Interviewer: What surface does the binder cover?

Designer: A helical face and the neighbouring strand edge of a Roadblock/LAMTOR2 domain-containing protein from a candidate division TA06 bacterium. The structures and every verdict on a swap come from computation, with nothing measured in a lab.

Interviewer: The target sequence is: MDELLREINNIDGIEGSMVLASDGLVISSRLPAEYAEGMSTALVAELCRSVEDKTTSVDKGRFIAGYVFAESGNLIYFQSPDFILAVLTSVSANIGALRLALRKTAKELIRKM

The starting minibinder, of 72 residues, is: SSSSSRASLFLKFLAKIIKYIKEKLNDESLNSEFKSASEVLEEADKKKNYFYVFFILEFDDDDESLAIKVKV

In silico complex, binder last:
Amino acid sequence: MDELLREINNIDGIEGSMVLASDGLVISSRLPAEYAEGMSTALVAELCRSVEDKTTSVDKGRFIAGYVFAESGNLIYFQSPDFILAVLTSVSANIGALRLALRKTAKELIRKM
Amino acid sequence: SSSSSRASLFLKFLAKIIKYIKEKLNDESLNSEFKSASEVLEEADKKKNYFYVFFILEFDDDDESLAIKVKV
């Protein structure tokens, strides 16, 4: 996981990344200090739990992809039954390109786990 | 200027989105009209502004998305 996150953080626009277990336990993270790792991972876990709780009636396929866009930055995440992959991005990141690259990575990670 | 860093401000927005999901998102919201993920993402990218955060859900294997605009 740590090598995967290191490679992800090298993609233009990505400022930090994490992989969480489905229960919110941090499997791996690579976040700059300004993103307060404990709070960032806890908030992503709670976001994903809340979405899952509210979407029980939806056929999610292999995963849910979530996107938060704000003036202060963006979050892209992919949630499967087994794990959460999340990245924090600069405001100017090319979200369309990141979606394509990260969706592919998430699908491959789901097959390996 | 704020003593909050950009990262700190973003984390506060995440907390607001979580609160919204817990309090407002329901089956009626999920059964509203879905749009293509590319269309919703393009609109959100064009319309980012100071007073709103866009929250978008995309479900795998279907190009269906639920777009939610949350005033901050």
């Amino acid at each position: 996981m740590d090598e995967l996150l290191r490679e992800i953080n090298n993609i233009d626009g990505i400022e930090g990344s994490m992989v969480l277990a489905s229960d919110g336990l941090v499997i791996s993270s690579r976040l700059p200090a300004e993103y307060a790792e404990g709070m960032s991972t806890a908030l992503v876990a709670e976001l994903c739990r809340s979405v899952e709780d509210k979407t029980t009636s939806v056929d999610k396929g292999r995963f849910i992809a979530g996107y938060v866009f704000a003036e202060s930055g963006n979050l892209i995440y992919f949630q499967s039954p087994d794990f959460i992959l999340a990245v924090l991005t600069s405001v100017s990141a090319n979200i369309g390109a990141l979606r394509l690259a990260l969706r592919k990575t998430a699908k491959e990670l789901i097959r390996k786990m | 200027s704020s003593s909050s860093s950009r990262a700190s401000l973003f984390l506060k927005f995440l907390a607001k989105i979580i609160k919204y999901i817990k309090e407002k998102l329901n089956d009626e919201s999920l059964n509203s009209e879905f749009k293509s993920a590319s269309e919703v993402l393009e609109e959100a990218d064009k319309k980012k502004n100071y007073f709103y955060v866009f929250f978008i859900l995309e479900f795998d294997d279907d190009d269906e998305s639920l777009a939610i605009k949350v005033k901050v």

How do they meet?

Designer: The binder's first helix lies along the target's Leu43, Leu47 and Val51, while its strand pairs with the target's Ala65, Tyr67 and Phe69. Each variant is made from the best design so far, the template, and compared with it.

Interviewer: Any binding penalty from S29L?

Designer: None; it's a large predicted bonus. Ser29, in the binder's first helix, has no lasting contact, whereas leucine rests against the target's Thr55 and Val58, probably extending the hydrophobic interface. This becomes the template.

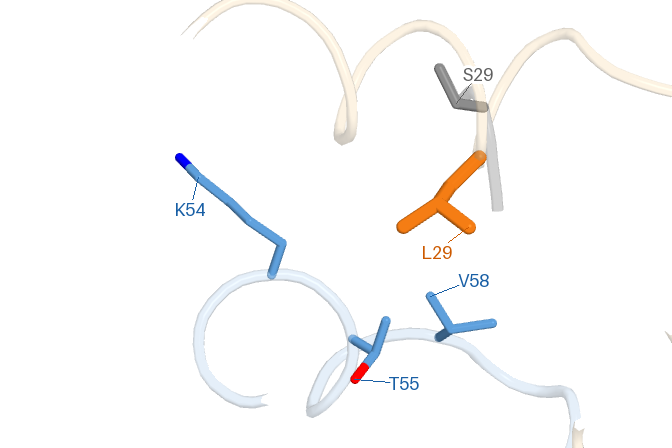
S29L, with the old side chain gray, the new one orange, and target residues Lys54, Thr55 and Val58 blue. Throughout, dashed lines are the polar contacts of just the one model drawn; the text counts only contacts that most of the models share.

Interviewer: Would K22M+F55N+F59K likely compromise the binder's hold?

Designer: Yes, likely severely. The binder's helix loses its salt bridge to target Glu46. On its strand, position 55 trades target Leu47, Val51 and Val68 for Phe63, and position 59 leaves its niche among target Thr55, Val58, Lys60, Arg62 and Phe63. The pose shifts. Replacing aromatic rings with polar groups plausibly hurts, though the effects can't be separated.

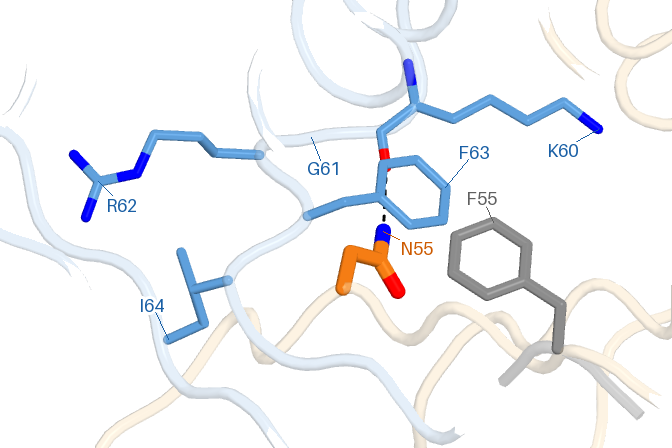
F55N near target residues Lys60 to Ile64, with the old binder laid onto the new pose.

Interviewer: Is F59Q likely to gain or lose affinity?

Designer: Likely to lose a great deal. Glutamine only grazes the target's Lys60, Gly61 and Arg62, and the backbone hydrogen bond between binder Phe54 and target Phe69 disappears. This lone swap suggests that the binder's Phe59 ring anchors the strand.

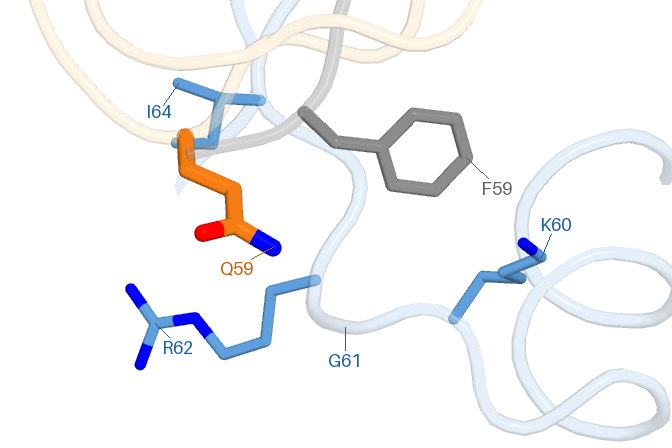
F59Q beside target Lys60, Gly61, Arg62 and Ile64, with the old binder laid onto the new pose.

Interviewer: Is I21V worth pursuing?

Designer: Not for binding; it's predicted to be about unchanged. The shorter helix side chain gives up target Leu47 but keeps Ser50 and Val51, which apparently suffices. The template keeps Ile21.

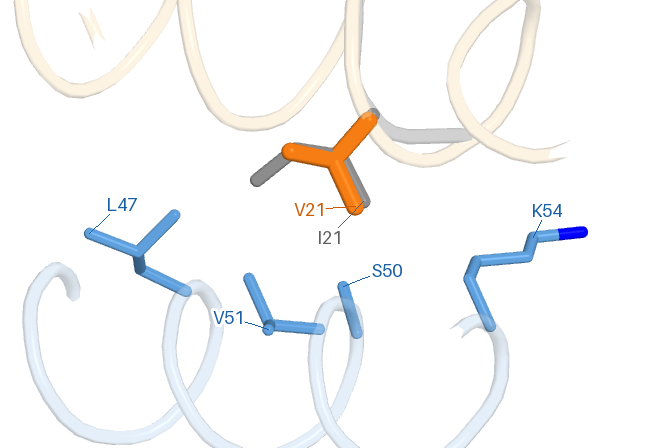
I21V with target Leu47, Ser50, Val51 and Lys54.

Interviewer: Any penalty from F34A+I56V+D61G?

Designer: Yes, a predicted penalty. Binder loop position 34 loses target Lys60. Strand position 56 still touches target Tyr67 but loses its backbone bond there and its contact with Phe69. Loop position 61 goes from brushing target Lys60 to brushing Arg103. Reduced packing or glycine's flexibility could be responsible.

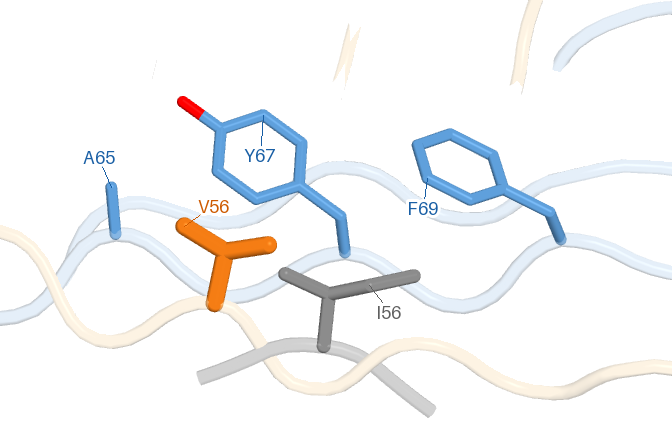
I56V with target Ala65, Tyr67 and Phe69.

Interviewer: Would F13G+F34A+F59L compromise the hold?

Designer: Yes, probably by a lot. Binder positions 13 and 34 let go of target Ala70 and Lys60 respectively, and Leu59 merely skims the loop where phenylalanine nestles. Glycine can also destabilise the binder's helix, so there are several plausible causes.

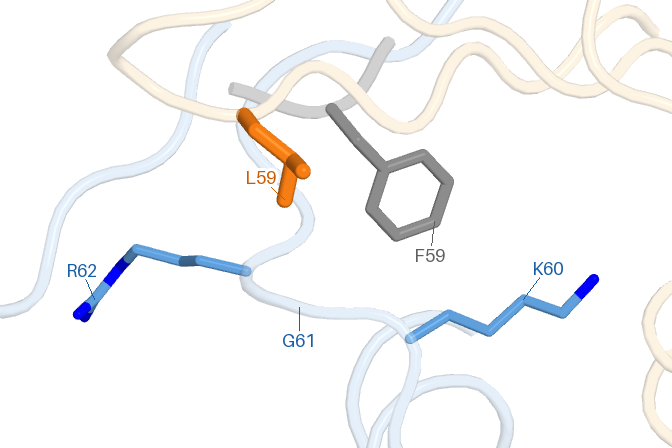
F59L near target Lys60, Gly61 and Arg62, with the old binder laid onto the new pose.

Interviewer: Assess R6L+F10M+F59Y: affinity gained or lost?

Designer: Likely lost, and heavily. In the binder's helix, Leu6 lacks arginine's salt bridge to target Glu15, and Met10 no longer reaches target Val68, Ala70 or Ser72. Binder Tyr59 retains only target Lys60. Its hydroxyl may suit that niche poorly, but the other swaps cloud that inference.

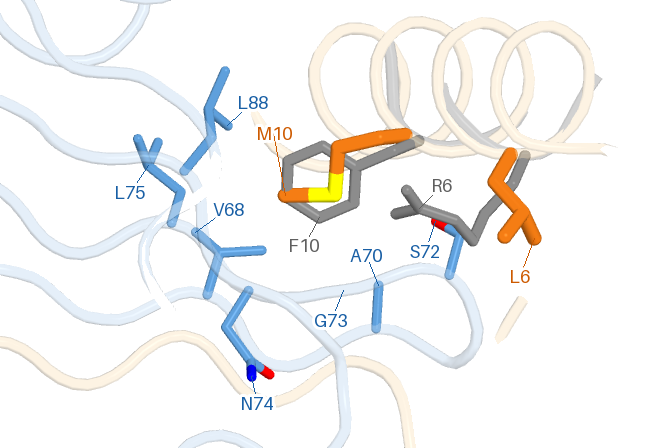
F10M and R6L with target residues including Val68, Ala70, Ser72 and Leu75.

Interviewer: Is N26V+F54Y+I56V worth pursuing?

Designer: Yes, it's predicted to bind better, and becomes the template. In the binder's helix, Asn26 hardly reaches target Lys54, while valine settles against Lys54 and Val58. Both strand swaps preserve their backbone bonds, to target Phe69 and Tyr67. The added nonpolar contact is a plausible cause, though unproven, and I56V has now appeared in both a loss and a gain.

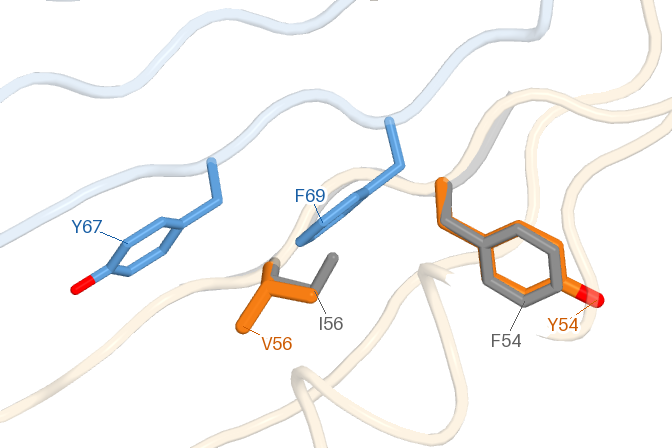
I56V and F54Y with target Tyr67 and Phe69.

Interviewer: Does D60E carry a binding penalty?

Designer: Yes, in the prediction. This binder loop residue keeps its salt bridge and backbone bond to target Arg62 and still touches Ile64, but no longer lies snugly against Arg62. The charge is the same, so glutamate's extra length probably fits less well.

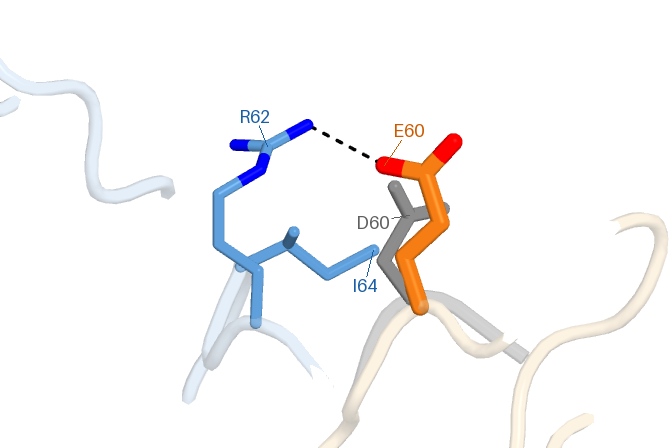
D60E with target Arg62 and Ile64.

Interviewer: Would L9R loosen the hold?

Designer: Unlikely; it probably stays the same. Leucine and arginine alike just brush target Ser72 from the binder's helix, suggesting a tolerant position on the rim. The template stands.

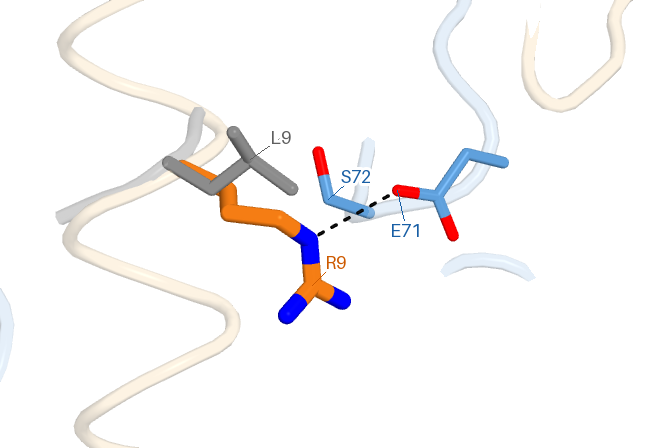
L9R with target Glu71 and Ser72.

Interviewer: Should F10L gain or lose affinity?

Designer: Likely neither. Binder Phe10 reaches from the helix to target Val68, Ala70, Ser72 through Leu75, and Leu88, while leucine keeps only Gly73. The contacts don't explain why that costs so little. Phe10 stays.

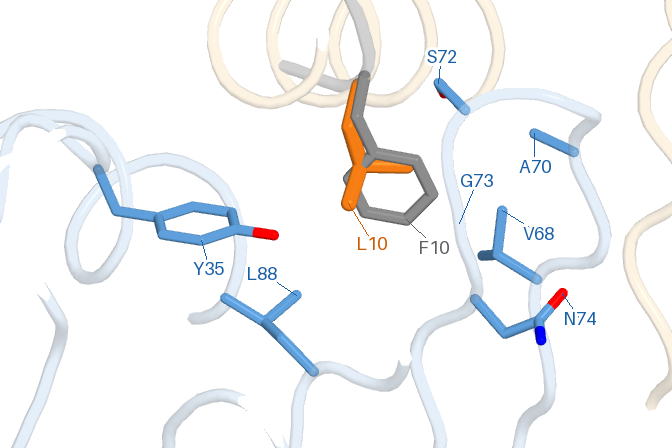
F10L with target residues including Val68, Ala70, Gly73 and Leu88.

Interviewer: Is I18V worth following up?

Designer: Not for binding, which is modelled as much the same. Valine at this helix position loses target Leu43 but keeps Glu46 and Leu47. Binder Leu14 picks up that lost contact, perhaps compensating. The swap isn't kept.

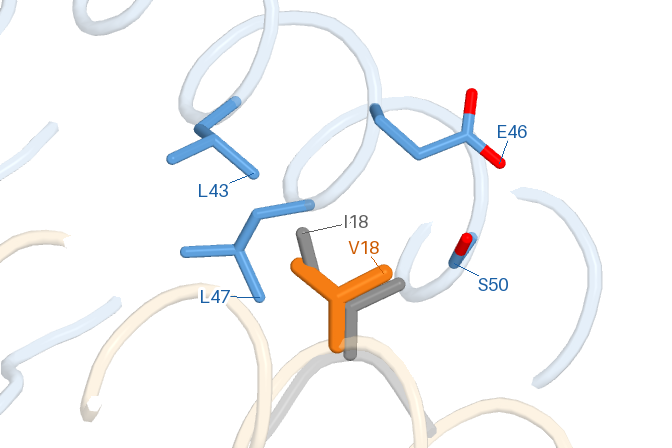
I18V with target Leu43, Glu46, Leu47 and Ser50.

Interviewer: Any binding penalty from L9R+L14I+Y50E?

Designer: None; it's a computed bonus, and this is the new template. Binder Arg9 remains peripheral, while helix position 14 moves from target Val68 to Leu43 and Leu47. In the binder's loop, Tyr50 scarcely meets target Glu71, whereas Glu50 makes a backbone hydrogen bond to it, despite bringing like charges close. Since L9R alone is neutral, the gain probably comes from one or both of the others.

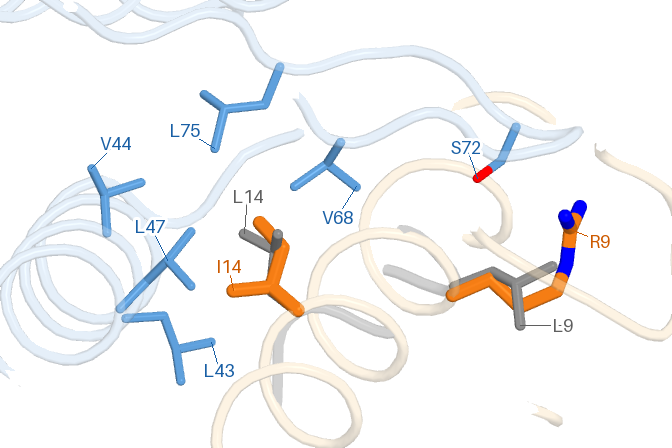
L14I and L9R with target residues including Leu43, Leu47, Val68 and Ser72.

Interviewer: Would R6T+K48M+E58I compromise the hold?

Designer: Yes, a severe weakening is expected. Binder position 6 loses its salt bridge to target Glu15, and loop position 48 leaves target Phe69 and Ala70. On the binder's strand, Ile58 keeps the backbone pairing but cannot reproduce glutamate's hydrogen bond to target Tyr67 or its salt bridges to Arg99 and Arg103. Lost charge pairing is a reasonable explanation, with no single swap isolated.

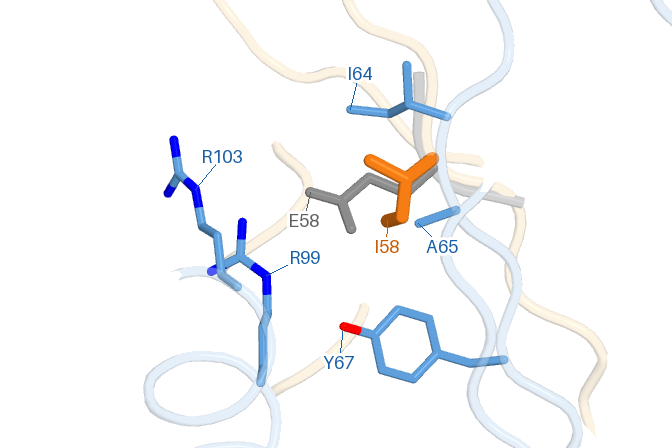
E58I with target Ile64, Ala65, Tyr67, Arg99 and Arg103.

Interviewer: Is V26I likely to gain or lose affinity?

Designer: Likely neither; affinity probably holds. Either side chain leans from the binder's helix onto target Lys54, and the extra carbon finds no new partner. The template keeps valine.

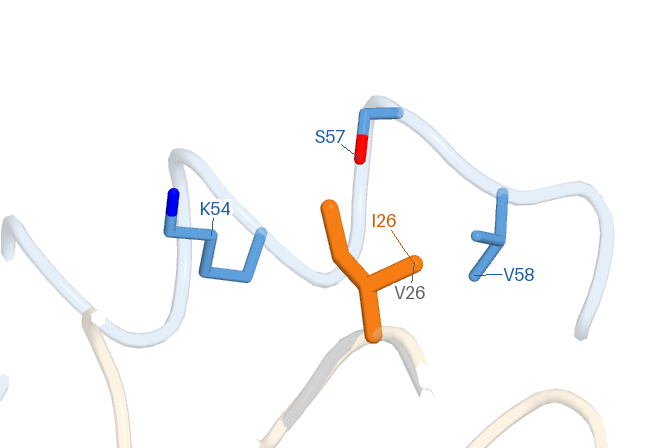
V26I with target Lys54, Ser57 and Val58.

Interviewer: Is R6A+L57I+F59L worth pursuing?

Designer: No, it's predicted to bind far worse. Binder Ala6 loses target Glu15 and Ser72. On the strand, Ile57 adds target Val51 to its Phe63 contact, while Leu59 keeps target Thr55, Lys60 and Phe63 but loses Arg62. The missing salt bridge and missing ring are both suspects.

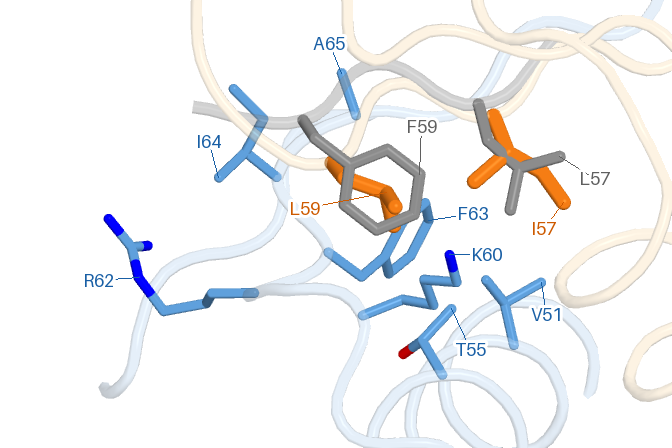
F59L and L57I with target residues including Val51, Thr55, Lys60, Arg62 and Phe63.

Interviewer: Any penalty from S2V?

Designer: None; predicted binding improves, and the swap is kept. Ser2, near the binder's amino terminus, has no stable partner, whereas valine sits against target Glu15, Glu34 and Tyr35. It probably covers part of the tyrosine ring and the glutamates' carbon stems.

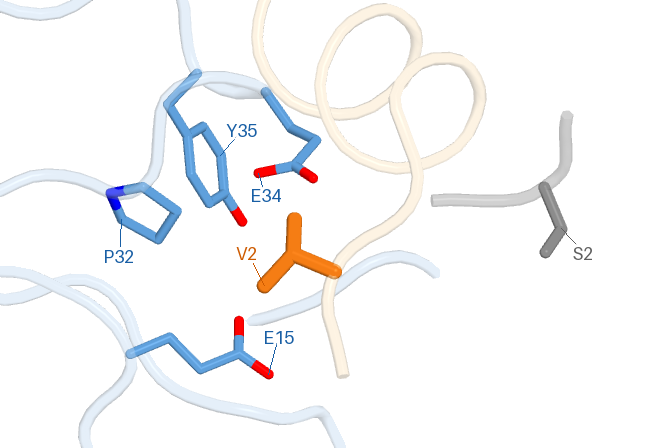
S2V with target Glu15, Pro32, Glu34 and Tyr35, with the old binder laid onto the new pose.

Interviewer: Which design comes out best overall?

Designer: That last variant, carrying S2V+L9R+L14I+N26V+S29L+Y50E+F54Y+I56V. It is predicted to bind far better than the start, with a confidently modelled interface.

Its sequence is: SVSSSRASRFLKFIAKIIKYIKEKLVDELLNSEFKSASEVLEEADKKKNEFYVYFVLEFDDDDESLAIKVKV

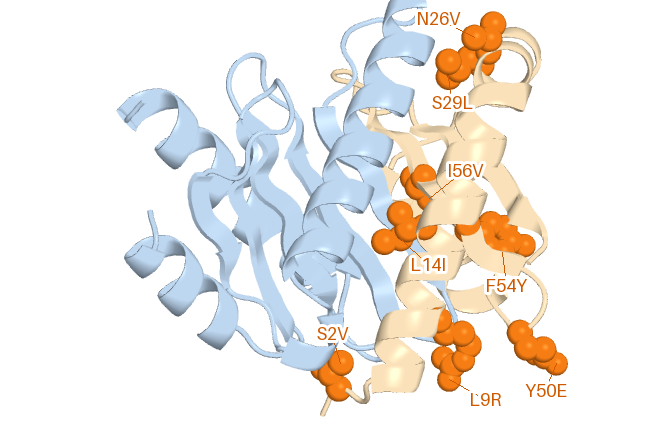
The whole final complex, with the target pale blue, the binder pale orange, and side chains that differ from the start as orange spheres.

Interviewer: So what does this target want from a binder?

Designer: The predictions favor a helix with a nonpolar face, beside a strand paired to the target's edge. They reward hydrophobic side chains at both ends of that helix, most clearly binder Leu29 against target Thr55 and Val58, and binder Val2 against target Tyr35. The binder's Val26 and Ile14 suit the nonpolar face too, though their support comes from combined swaps.

Along the binder's strand and the following loop, they favor phenylalanine at 59 and the short acidic aspartate at 60, facing target Arg62. With less certainty, they favor keeping binder Phe55 on the target's hydrophobic patch, binder Glu58 opposite target Arg99 and Arg103, and, on the helix, binder Arg6 opposite target Glu15.

Binder position 9 accepts arginine, and positions 10, 18, 21 and 26 each tolerate an exchange of one nonpolar side chain for another. What the predictions discourage is lengthening binder Asp60, stripping away salt bridges, disturbing the strand pairing and, above all, replacing binder Phe59: every variant without it fares far worse.